A binder for this site on a Bacilli topoisomerase had to cover a chemically mixed surface. Valine, proline, leucine and isoleucine lay beside arginine and asparagine on helices and loops, and the problem was to bury the nonpolar groups without leaving the polar ones short of partners. All structures and binding effects described here were computed, not measured.

Target sequence: MITPEPDKVIIVEGLTDKKQIEKIITEPVTIICTNGTFGVARFDELLDTYDLDNKEVYILADEDNAGMKLRKQLTRELPHAEHIHVSSEFREVATTPESALATALVSKRINVNPIFLI

Starting nanobody (VHH) sequence: EVQLVESGGGVVQPGGSLRLSCAASGFTVGDESVYWYRQAAGIERELIASIQWNDSIEYVKSVKGRFTISRDNSENTMYLQMNSLRAEDTGLYYCATFLLDRSTGEYLFHWGQGTLVTVSS

Predicted starting complex, target first:
């Protein structure tokens, strides 16, 4: 039996992103906001707090330069993390239509409320 | 090619029971999220029950306690057991899944043709 804590973790940049994902998903997922700059001490804190080495980690960051830098940093430290990409048309998670975000989540086996699927 | 075929609909008296089947091909029913919807005359199609790919099951309030969704992976078939049927359960019942469509390259719903359930006294 997997632990009682959620097995899945999504790492996002901000609270707005987290709220959008929470509205859509229907399974337990820990959502971690990086909240701006991301140094070695902050990353080590996240690893310890959330036991990320033993979780199914998904990186859902913006498709801009800051988001790509975050993805690169997280991939180096968590090589098993999977990436969830929004269309470059939308650039940011926060401005991505709910149906496009829901489809991206389903494509990675993350359960969503089917009312967001079209 | 993804295909879904519903069967088991019919006419039944209030309080009666029916078991609907949804035979699937082109995907494995145990590996995907699968849904039952129904549509009464003049009303939009509504979700009534789901089994998620991780076996999580949900029901809408109007059928909870009366309907049971299940699947049999050896037969690649999903079921809906409907008990204590009421007149308001009358409608066309569809099974569905949401999958990548090879021909369009897009994720979209795949529907069956539906099976009619009539609850009349």
């Amino acid at each position: 039996m997997i632990t009682p804590e959620p097995d899945k973790v999504i790492i996002v940049e901000g609270l707005t992103d987290k709220k959008q994902i929470e509205k859509i998903i229907t399974e337990p997922v820990t959502i971690i906001c990086t909240n701006g700059t991301f140094g070695v001490a902050r990353f080590d804190e996240l690893l310890d707090t959330y036991d990320l080495d033993n979780k199914e980690v998904y990186i859902l960051a913006d498709e801009d330069n800051a988001g790509m830098k975050l993805r690169k940093q997280l991939t180096r430290e968590l090589p098993h993390a999977e990436h969830i990409h929004v269309s470059s048309e939308f650039r940011e998670v926060a401005t991505t239509p709910e149906s496009a975000l829901a489809t991206a989540l389903v494509s990675k086996r993350i359960n969503v409320n089917p009312i967001f699927l079209i | 090619e993804v295909q879904l075929v519903e069967s088991g609909g019919g006419v039944v008296q209030p309080g009666g029971s029916l078991r609907l089947s949804c035979a699937a091909s082109g995907f494995t029913v145990g590996d995907e999220s699968v849904y039952w919807y129904r549509q009464a005359a003049g009303i939009e199609r509504e979700l009534i029950a789901s089994i998620q790919w991780n076996d999580s099951i949900e029901y809408v309030k109007s059928v909870k306690g009366r309907f049971t969704i299940s699947r049999d992976n050896s037969e690649n078939t999903m079921y809906l057991q409907m008990n204590s049927l009421r007149a308001e359960d009358t409608g066309l019942y569809y099974c569905a899944t949401f999958l990548l469509d090879r021909s369009t390259g897009e994720y979209l719903f795949h529907w069956g043709q539906g099976t009619l359930v009539t609850v009349s006294s």

Residues were numbered sequentially along each chain, not by an antibody scheme. In the binder's first recognition loop, CDR1, D31 and E32 met target R109. In CDR2, Q52, W53 and N54 gathered around target N111. Binder Y35 and framework residue L47 rested on target P114, while CDR3 reached target T103, S107 and L117. Each candidate carried one mutation and was ranked against the parent, the best design up to that point.

## Candidate 1: F109->E

Binder F109, in CDR3, lay against target L117. Introduced into the parent, F109->E produced a large predicted loss in binding. The candidate could not be placed reliably on the target. A carboxylate is costly to strip of water, and a leucine neighbor probably offered nothing in return.

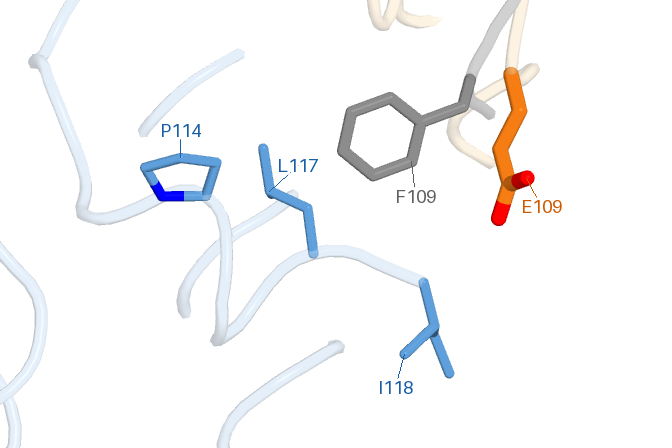
F109->E overlaid on the parent's pose, with the old side chain in gray, the new one in orange, and target P114, L117 and I118 in blue. Here and below, any dashes link polar atoms that lie close in one sampled model; only those that persist from model to model count as bonds in the text.

## Candidate 2: F98->N

Binder F98, also in CDR3, leaned on the same target L117. The prediction was that, should F98->N be made, recognition would deteriorate sharply. No dependable binding geometry emerged. The small, polar amide presumably could not replace the ring's broad nonpolar face.

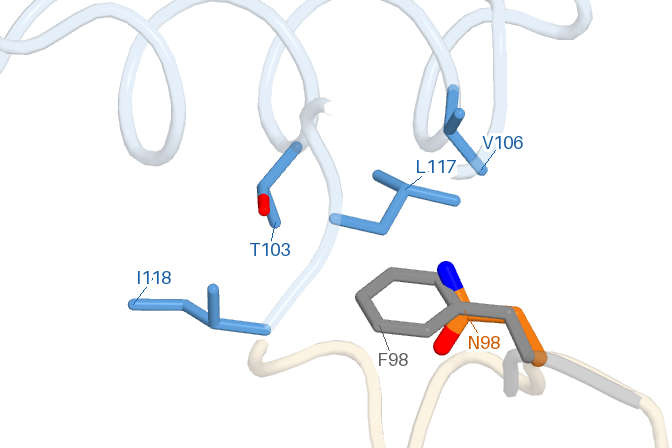
F98->N overlaid on the parent's pose, near target T103, V106, L117 and I118.

## Candidate 3: L108->W

Binder L108 in CDR3 only grazed target I118. With L108->W, the candidate ranked below the parent in predicted binding. Its placement was uncertain, so the contacts gave no explanation, although the bulky indole may have been hard to accommodate.

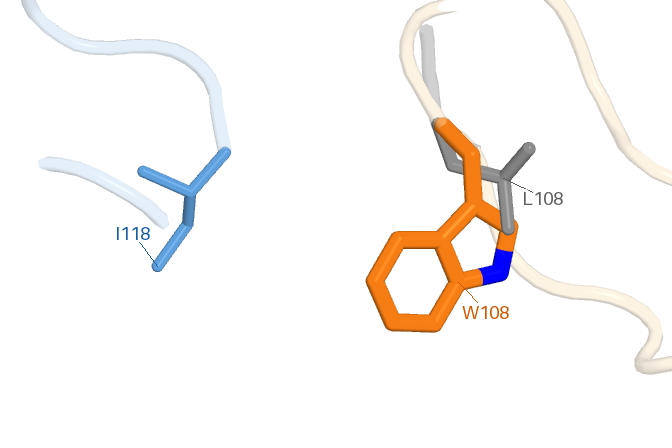
L108->W beside target I118.

## Candidate 4: Y107->L

The ring of binder Y107, in CDR3, covered the helical target residues T103 and S107. Carrying Y107->L, the binder was predicted to be severely impaired relative to the parent. Its new contacts could not be assigned with confidence. Leucine kept nonpolar character but probably lacked the reach and flat surface needed along the helix.

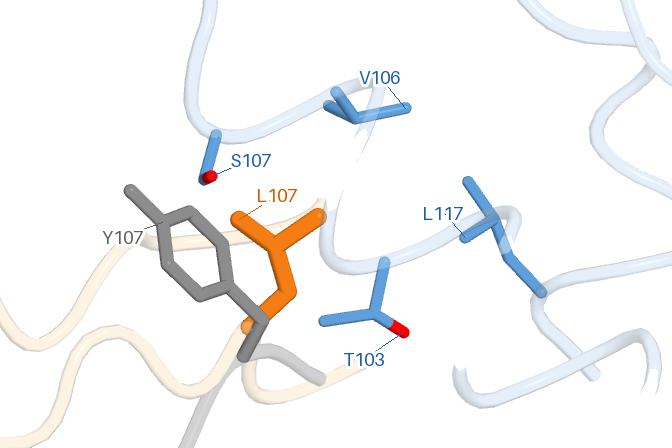
Y107->L with target T103, V106, S107 and L117.

## Candidate 5: F98->W

F98->W enlarged the binder ring that met target L117. Modeling suggested that it loosened binding greatly. No convincing complex resulted. Since tryptophan is also aromatic, the likely difficulty was its size or shape.

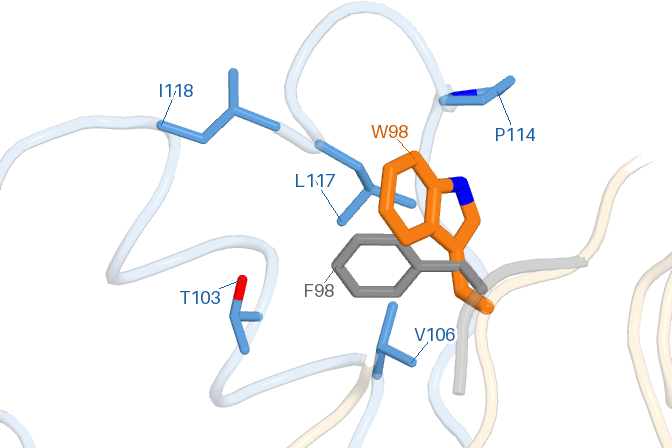
F98->W overlaid on the parent's pose, near target T103, V106, P114, L117 and I118.

## Candidate 6: F98->V

F98->V exchanged the same ring for a short, branched side chain. In silico, it lowered affinity steeply. The binder's position was left unresolved. Valine, though hydrophobic, was probably too short to preserve the contact with target L117.

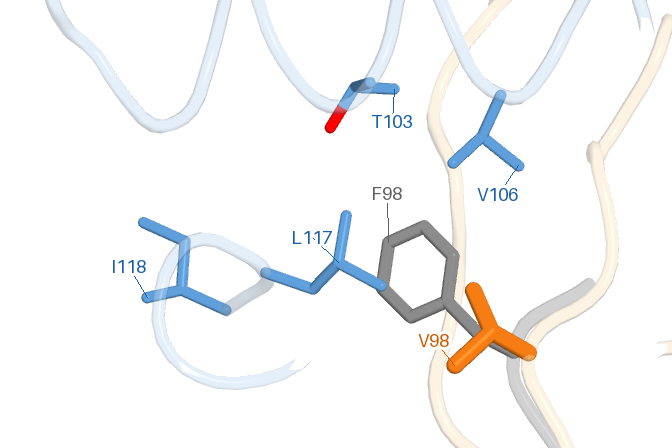
F98->V overlaid on the parent's pose, near target T103, V106, L117 and I118.

## Candidate 7: F98->L

F98->L offered target L117 a longer aliphatic partner in place of the binder's phenyl ring. Introduced into the parent, it produced a large loss in computed binding. Again there was no trustworthy pose, suggesting that hydrophobicity alone did not suffice here. The starting design remained the parent.

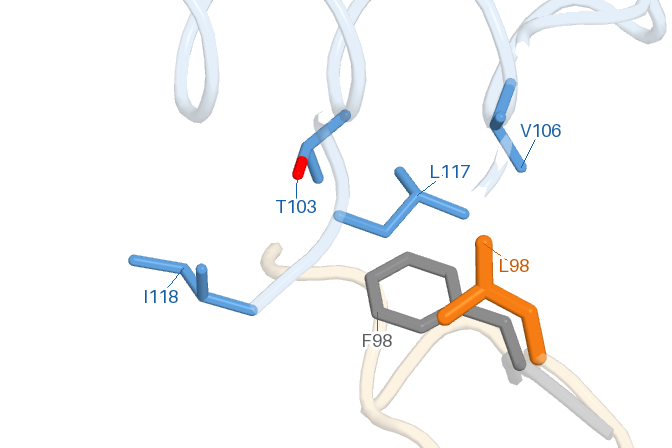
F98->L overlaid on the parent's pose, near target T103, V106, L117 and I118.

## Candidate 8: W53->F

Binder W53 in CDR2 lay against target R109 and formed hydrogen bonds to that residue's backbone and to target N111. Were W53->F made, recognition was predicted to improve, and this candidate became the parent.

F53 gave up those hydrogen bonds but nestled against target R109, I110 and N111, while binder Q52 gained a hydrogen bond to the backbone of target V112. The smaller ring may have fitted the target loop better. Because an interface hydrogen bond replaces one to water, giving it up can cost less than better packing repays.

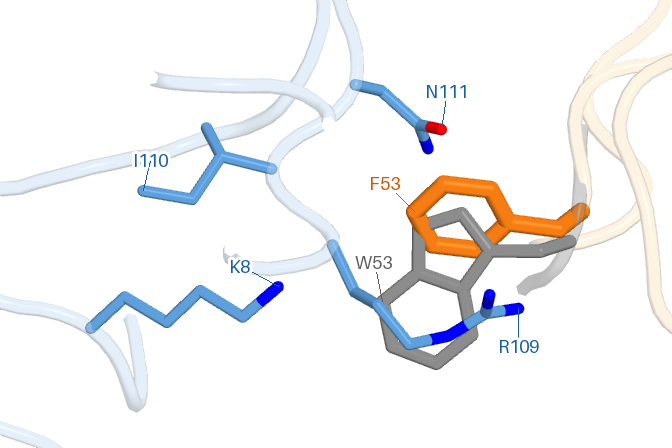
W53->F with target K8, R109, I110 and N111.

## Candidate 9: E58->P

Binder E58 in CDR2 made only glancing contact with target T26. With E58->P, the candidate ranked alongside the parent in predicted binding and was not retained. P58 had no persistent target contact, although the backbone of binder F53 gained a hydrogen bond to target N111. Position 58 was probably too peripheral to matter much.

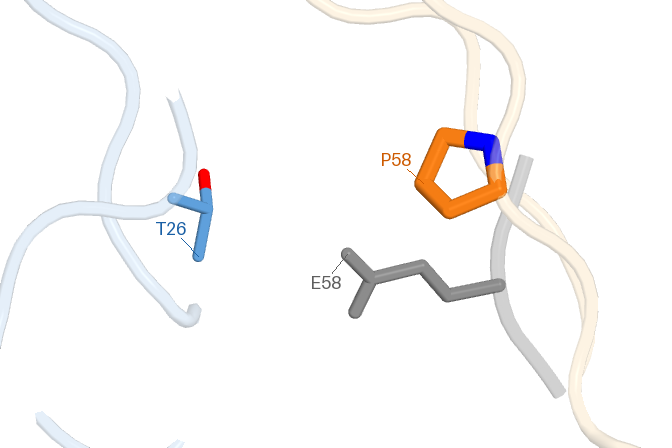
E58->P beside target T26.

## Candidate 10: S33->L

Binder S33 in CDR1 scarcely reached target N111. Carrying S33->L, the binder was improved in predicted binding, and the parent thereafter held both W53->F and S33->L.

L33 pressed against target V106. Binder F53 now reached V106 too, and its backbone formed a hydrogen bond to target N111. The hydrogen bonds from binder Q52 to target V112 and from binder N54 to target N111 disappeared. Burial of the valine seemed the likeliest source of the gain, since the same F53 backbone bond had appeared in candidate 9 without net benefit.

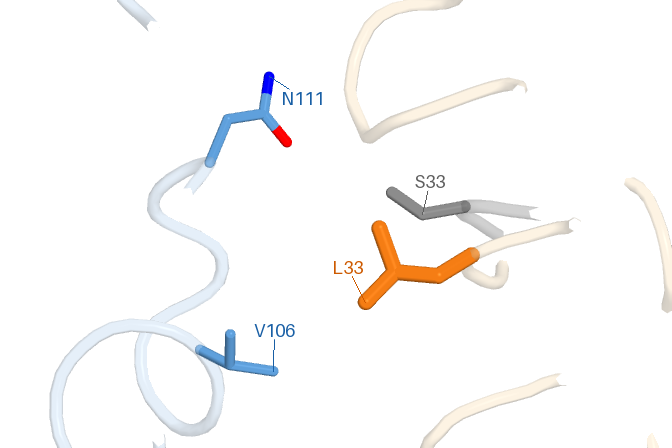
S33->L with target V106 and N111.

## Candidate 11: F98->L

In the new parent, binder F98 touched target T103 and V106 as well as L117. Modeling suggested that F98->L greatly loosened binding in this setting too. No reliable arrangement was obtained. Leucine probably could not span the target's helix and loop as the ring had.

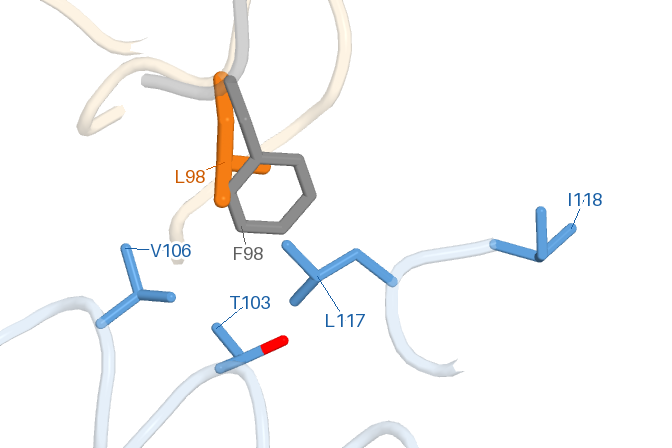
F98->L with target T103, V106, L117 and I118.

## Candidate 12: D31->Q

Binder D31 in CDR1 used its backbone to form a hydrogen bond with target R109. In silico, D31->Q left affinity about the same, and the parent was kept. Q31 made the same bond, which plausibly explained why removing the charge mattered little.

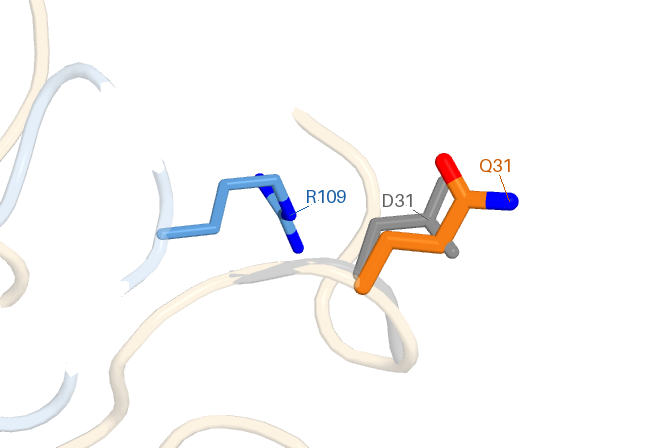
D31->Q beside target R109.

## Candidate 13: Y107->W

Binder Y107 still rested on target T103 and S107. Introduced into the parent, Y107->W produced no appreciable change in predicted binding and was not carried forward. W107 preserved those contacts and extended to target V106. Taken with the leucine variant, this suggested that an aromatic face mattered here, while extra ring area added little.

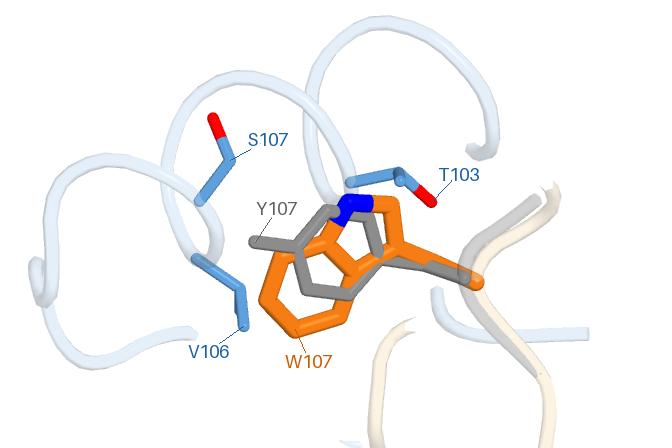
Y107->W with target T103, V106 and S107.

## Candidate 14: F53->R

Binder F53 contacted target V106, R109, I110 and N111, with a backbone hydrogen bond to N111. Were F53->R made, recognition was expected to deteriorate severely. The model gave no secure placement. Arginine removed the nonpolar ring and may also have brought a positive charge unfavorably close to target R109.

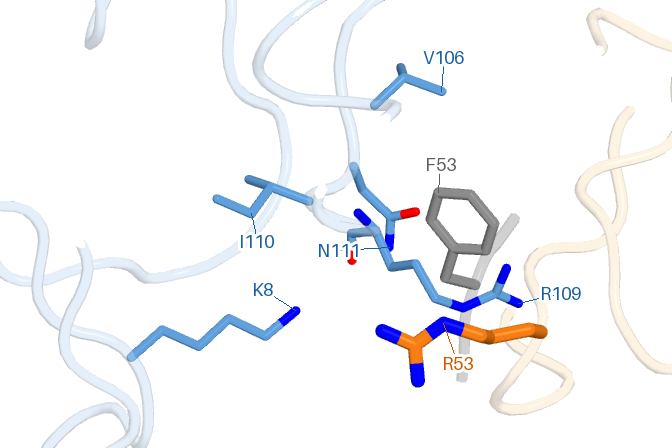
F53->R overlaid on the parent's pose, near target K8, V106, R109, I110 and N111.

## Candidate 15: F98->W

F98->W again enlarged the binder ring, which now sat among target T103, V106 and L117. With this mutation, the candidate ranked far below the parent in predicted binding. Its contacts remained uncertain, but the same outcome in both backgrounds pointed to a space too confined for an indole.

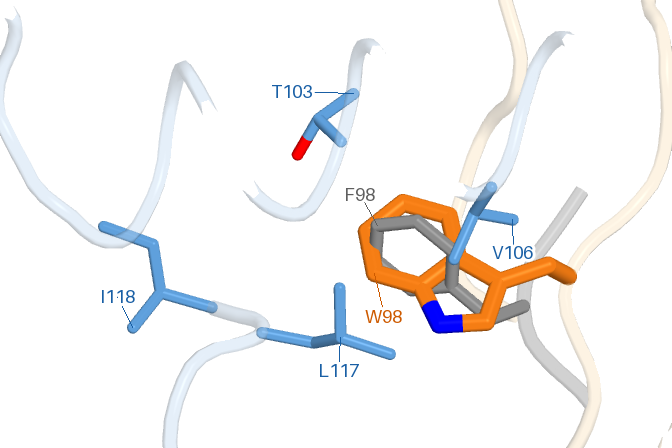
F98->W overlaid on the parent's pose, near target T103, V106, L117 and I118.

## Candidate 16: F53->N

F53->N put a small amide where the binder's ring had covered target V106 and R109 through N111. Carrying it, the binder was greatly impaired in computed binding.

N53 formed hydrogen bonds to target R109 and N111, lay against R109 and kept the backbone bond to N111, but it no longer packed against V106 or I110. Binder Q52 traded its hydrogen bond to target T26 for one to the backbone of target V112. The added polar bonds apparently could not compensate for the lost nonpolar burial.

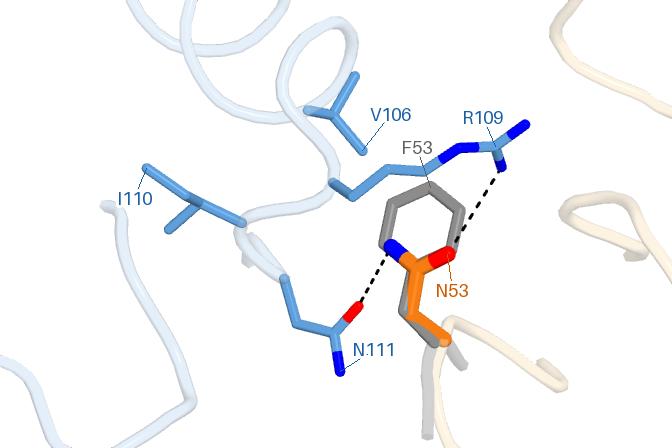
F53->N with target V106, R109, I110 and N111.

## Candidate 17: D31->E

D31->E lengthened the acidic binder residue whose backbone bonded to target R109. The modeled complex suggested essentially unchanged binding, so D31 stayed. E31 retained the backbone bond and gained no salt bridge. As with glutamine, the side chain seemed to contribute little.

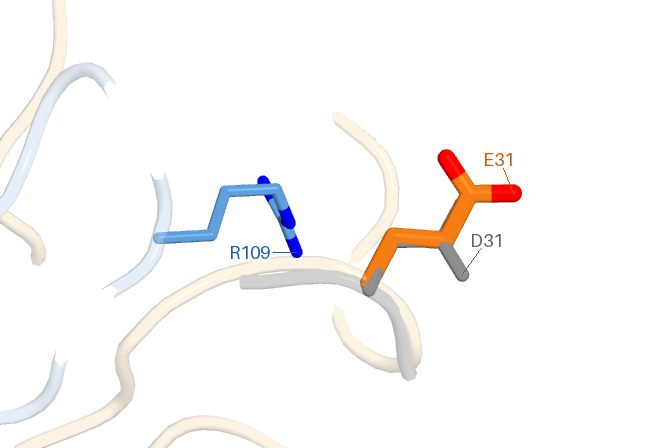
D31->E beside target R109.

## Candidate 18: F53->L

F53->L substituted an aliphatic group for the binder ring that touched target V106, R109, I110 and N111. In silico, it lowered affinity drastically. L53 still met R109 and N111 and kept the backbone bond, and binder N54 regained its hydrogen bond to target N111. Packing against V106 and I110 was lost, as with asparagine, suggesting that leucine was too small to cover this patch.

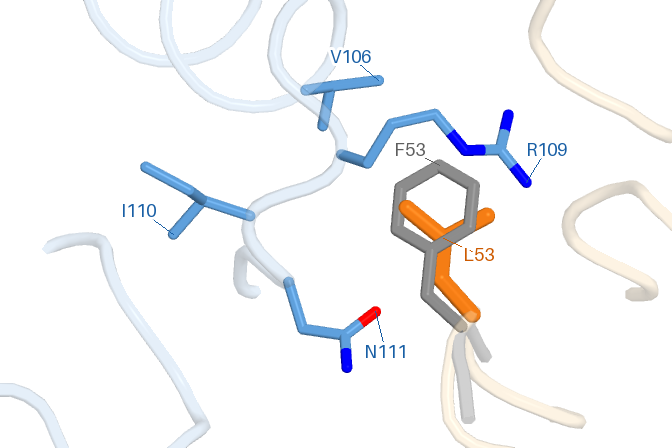
F53->L with target V106, R109, I110 and N111.

## Candidate 19: F98->I

F98->I placed a beta-branched side chain where the binder's ring had joined target T103, V106 and L117. Introduced into the parent, it produced a large predicted loss in binding. No credible pose was found. Like valine and leucine, isoleucine presumably could not reproduce the ring's length and flatness.

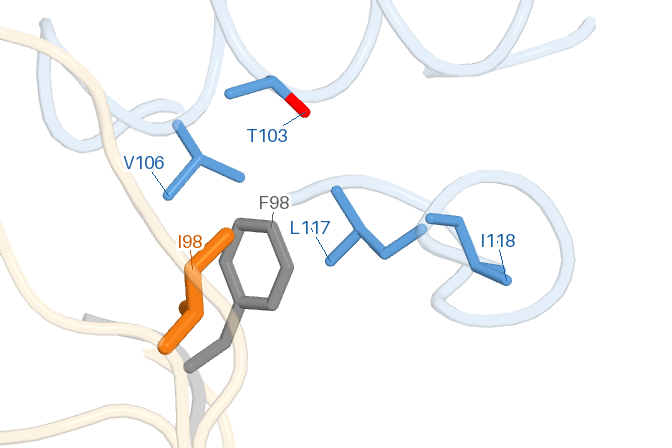
F98->I with target T103, V106, L117 and I118.

## The resulting design

The best design of the series was candidate 10, carrying S33->L/W53->F. It ranked far above the start in predicted binding, with moderate confidence in its modeled interface.

Final sequence: EVQLVESGGGVVQPGGSLRLSCAASGFTVGDELVYWYRQAAGIERELIASIQFNDSIEYVKSVKGRFTISRDNSENTMYLQMNSLRAEDTGLYYCATFLLDRSTGEYLFHWGQGTLVTVSS

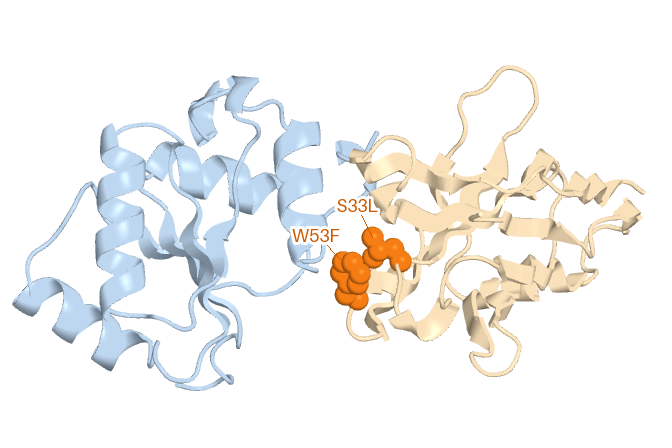
The whole final complex, with the target in pale blue, the binder in pale orange, and binder L33 and F53 as orange spheres.

The predictions favored closely fitted nonpolar side chains over target V106, I110 and L117. At binder position 98, phenylalanine far outranked every smaller, larger or polar replacement tried. At 53, phenylalanine was again preferred, and together with leucine at 33 it covered target V106. Position 107 accepted either tyrosine or tryptophan against the target helix. Binder F109, finally resting on target L117 and I118, was strongly favored over glutamate, its only tested alternative.

Around this core, binder positions 31 and 58 tolerated the mutations tried. The salt bridge from binder E32 to target R109, the contacts of binder Q52 with target T26 and N111, and the packing of binder Y35 and L47 against target P114 were present in the final model, but these binder residues were never mutated. The predictions argued against adding bulk at binder 98 or 108, replacing the rings at 53, 98 or 107 with aliphatic groups, and exchanging nonpolar packing for charge or extra hydrogen bonds.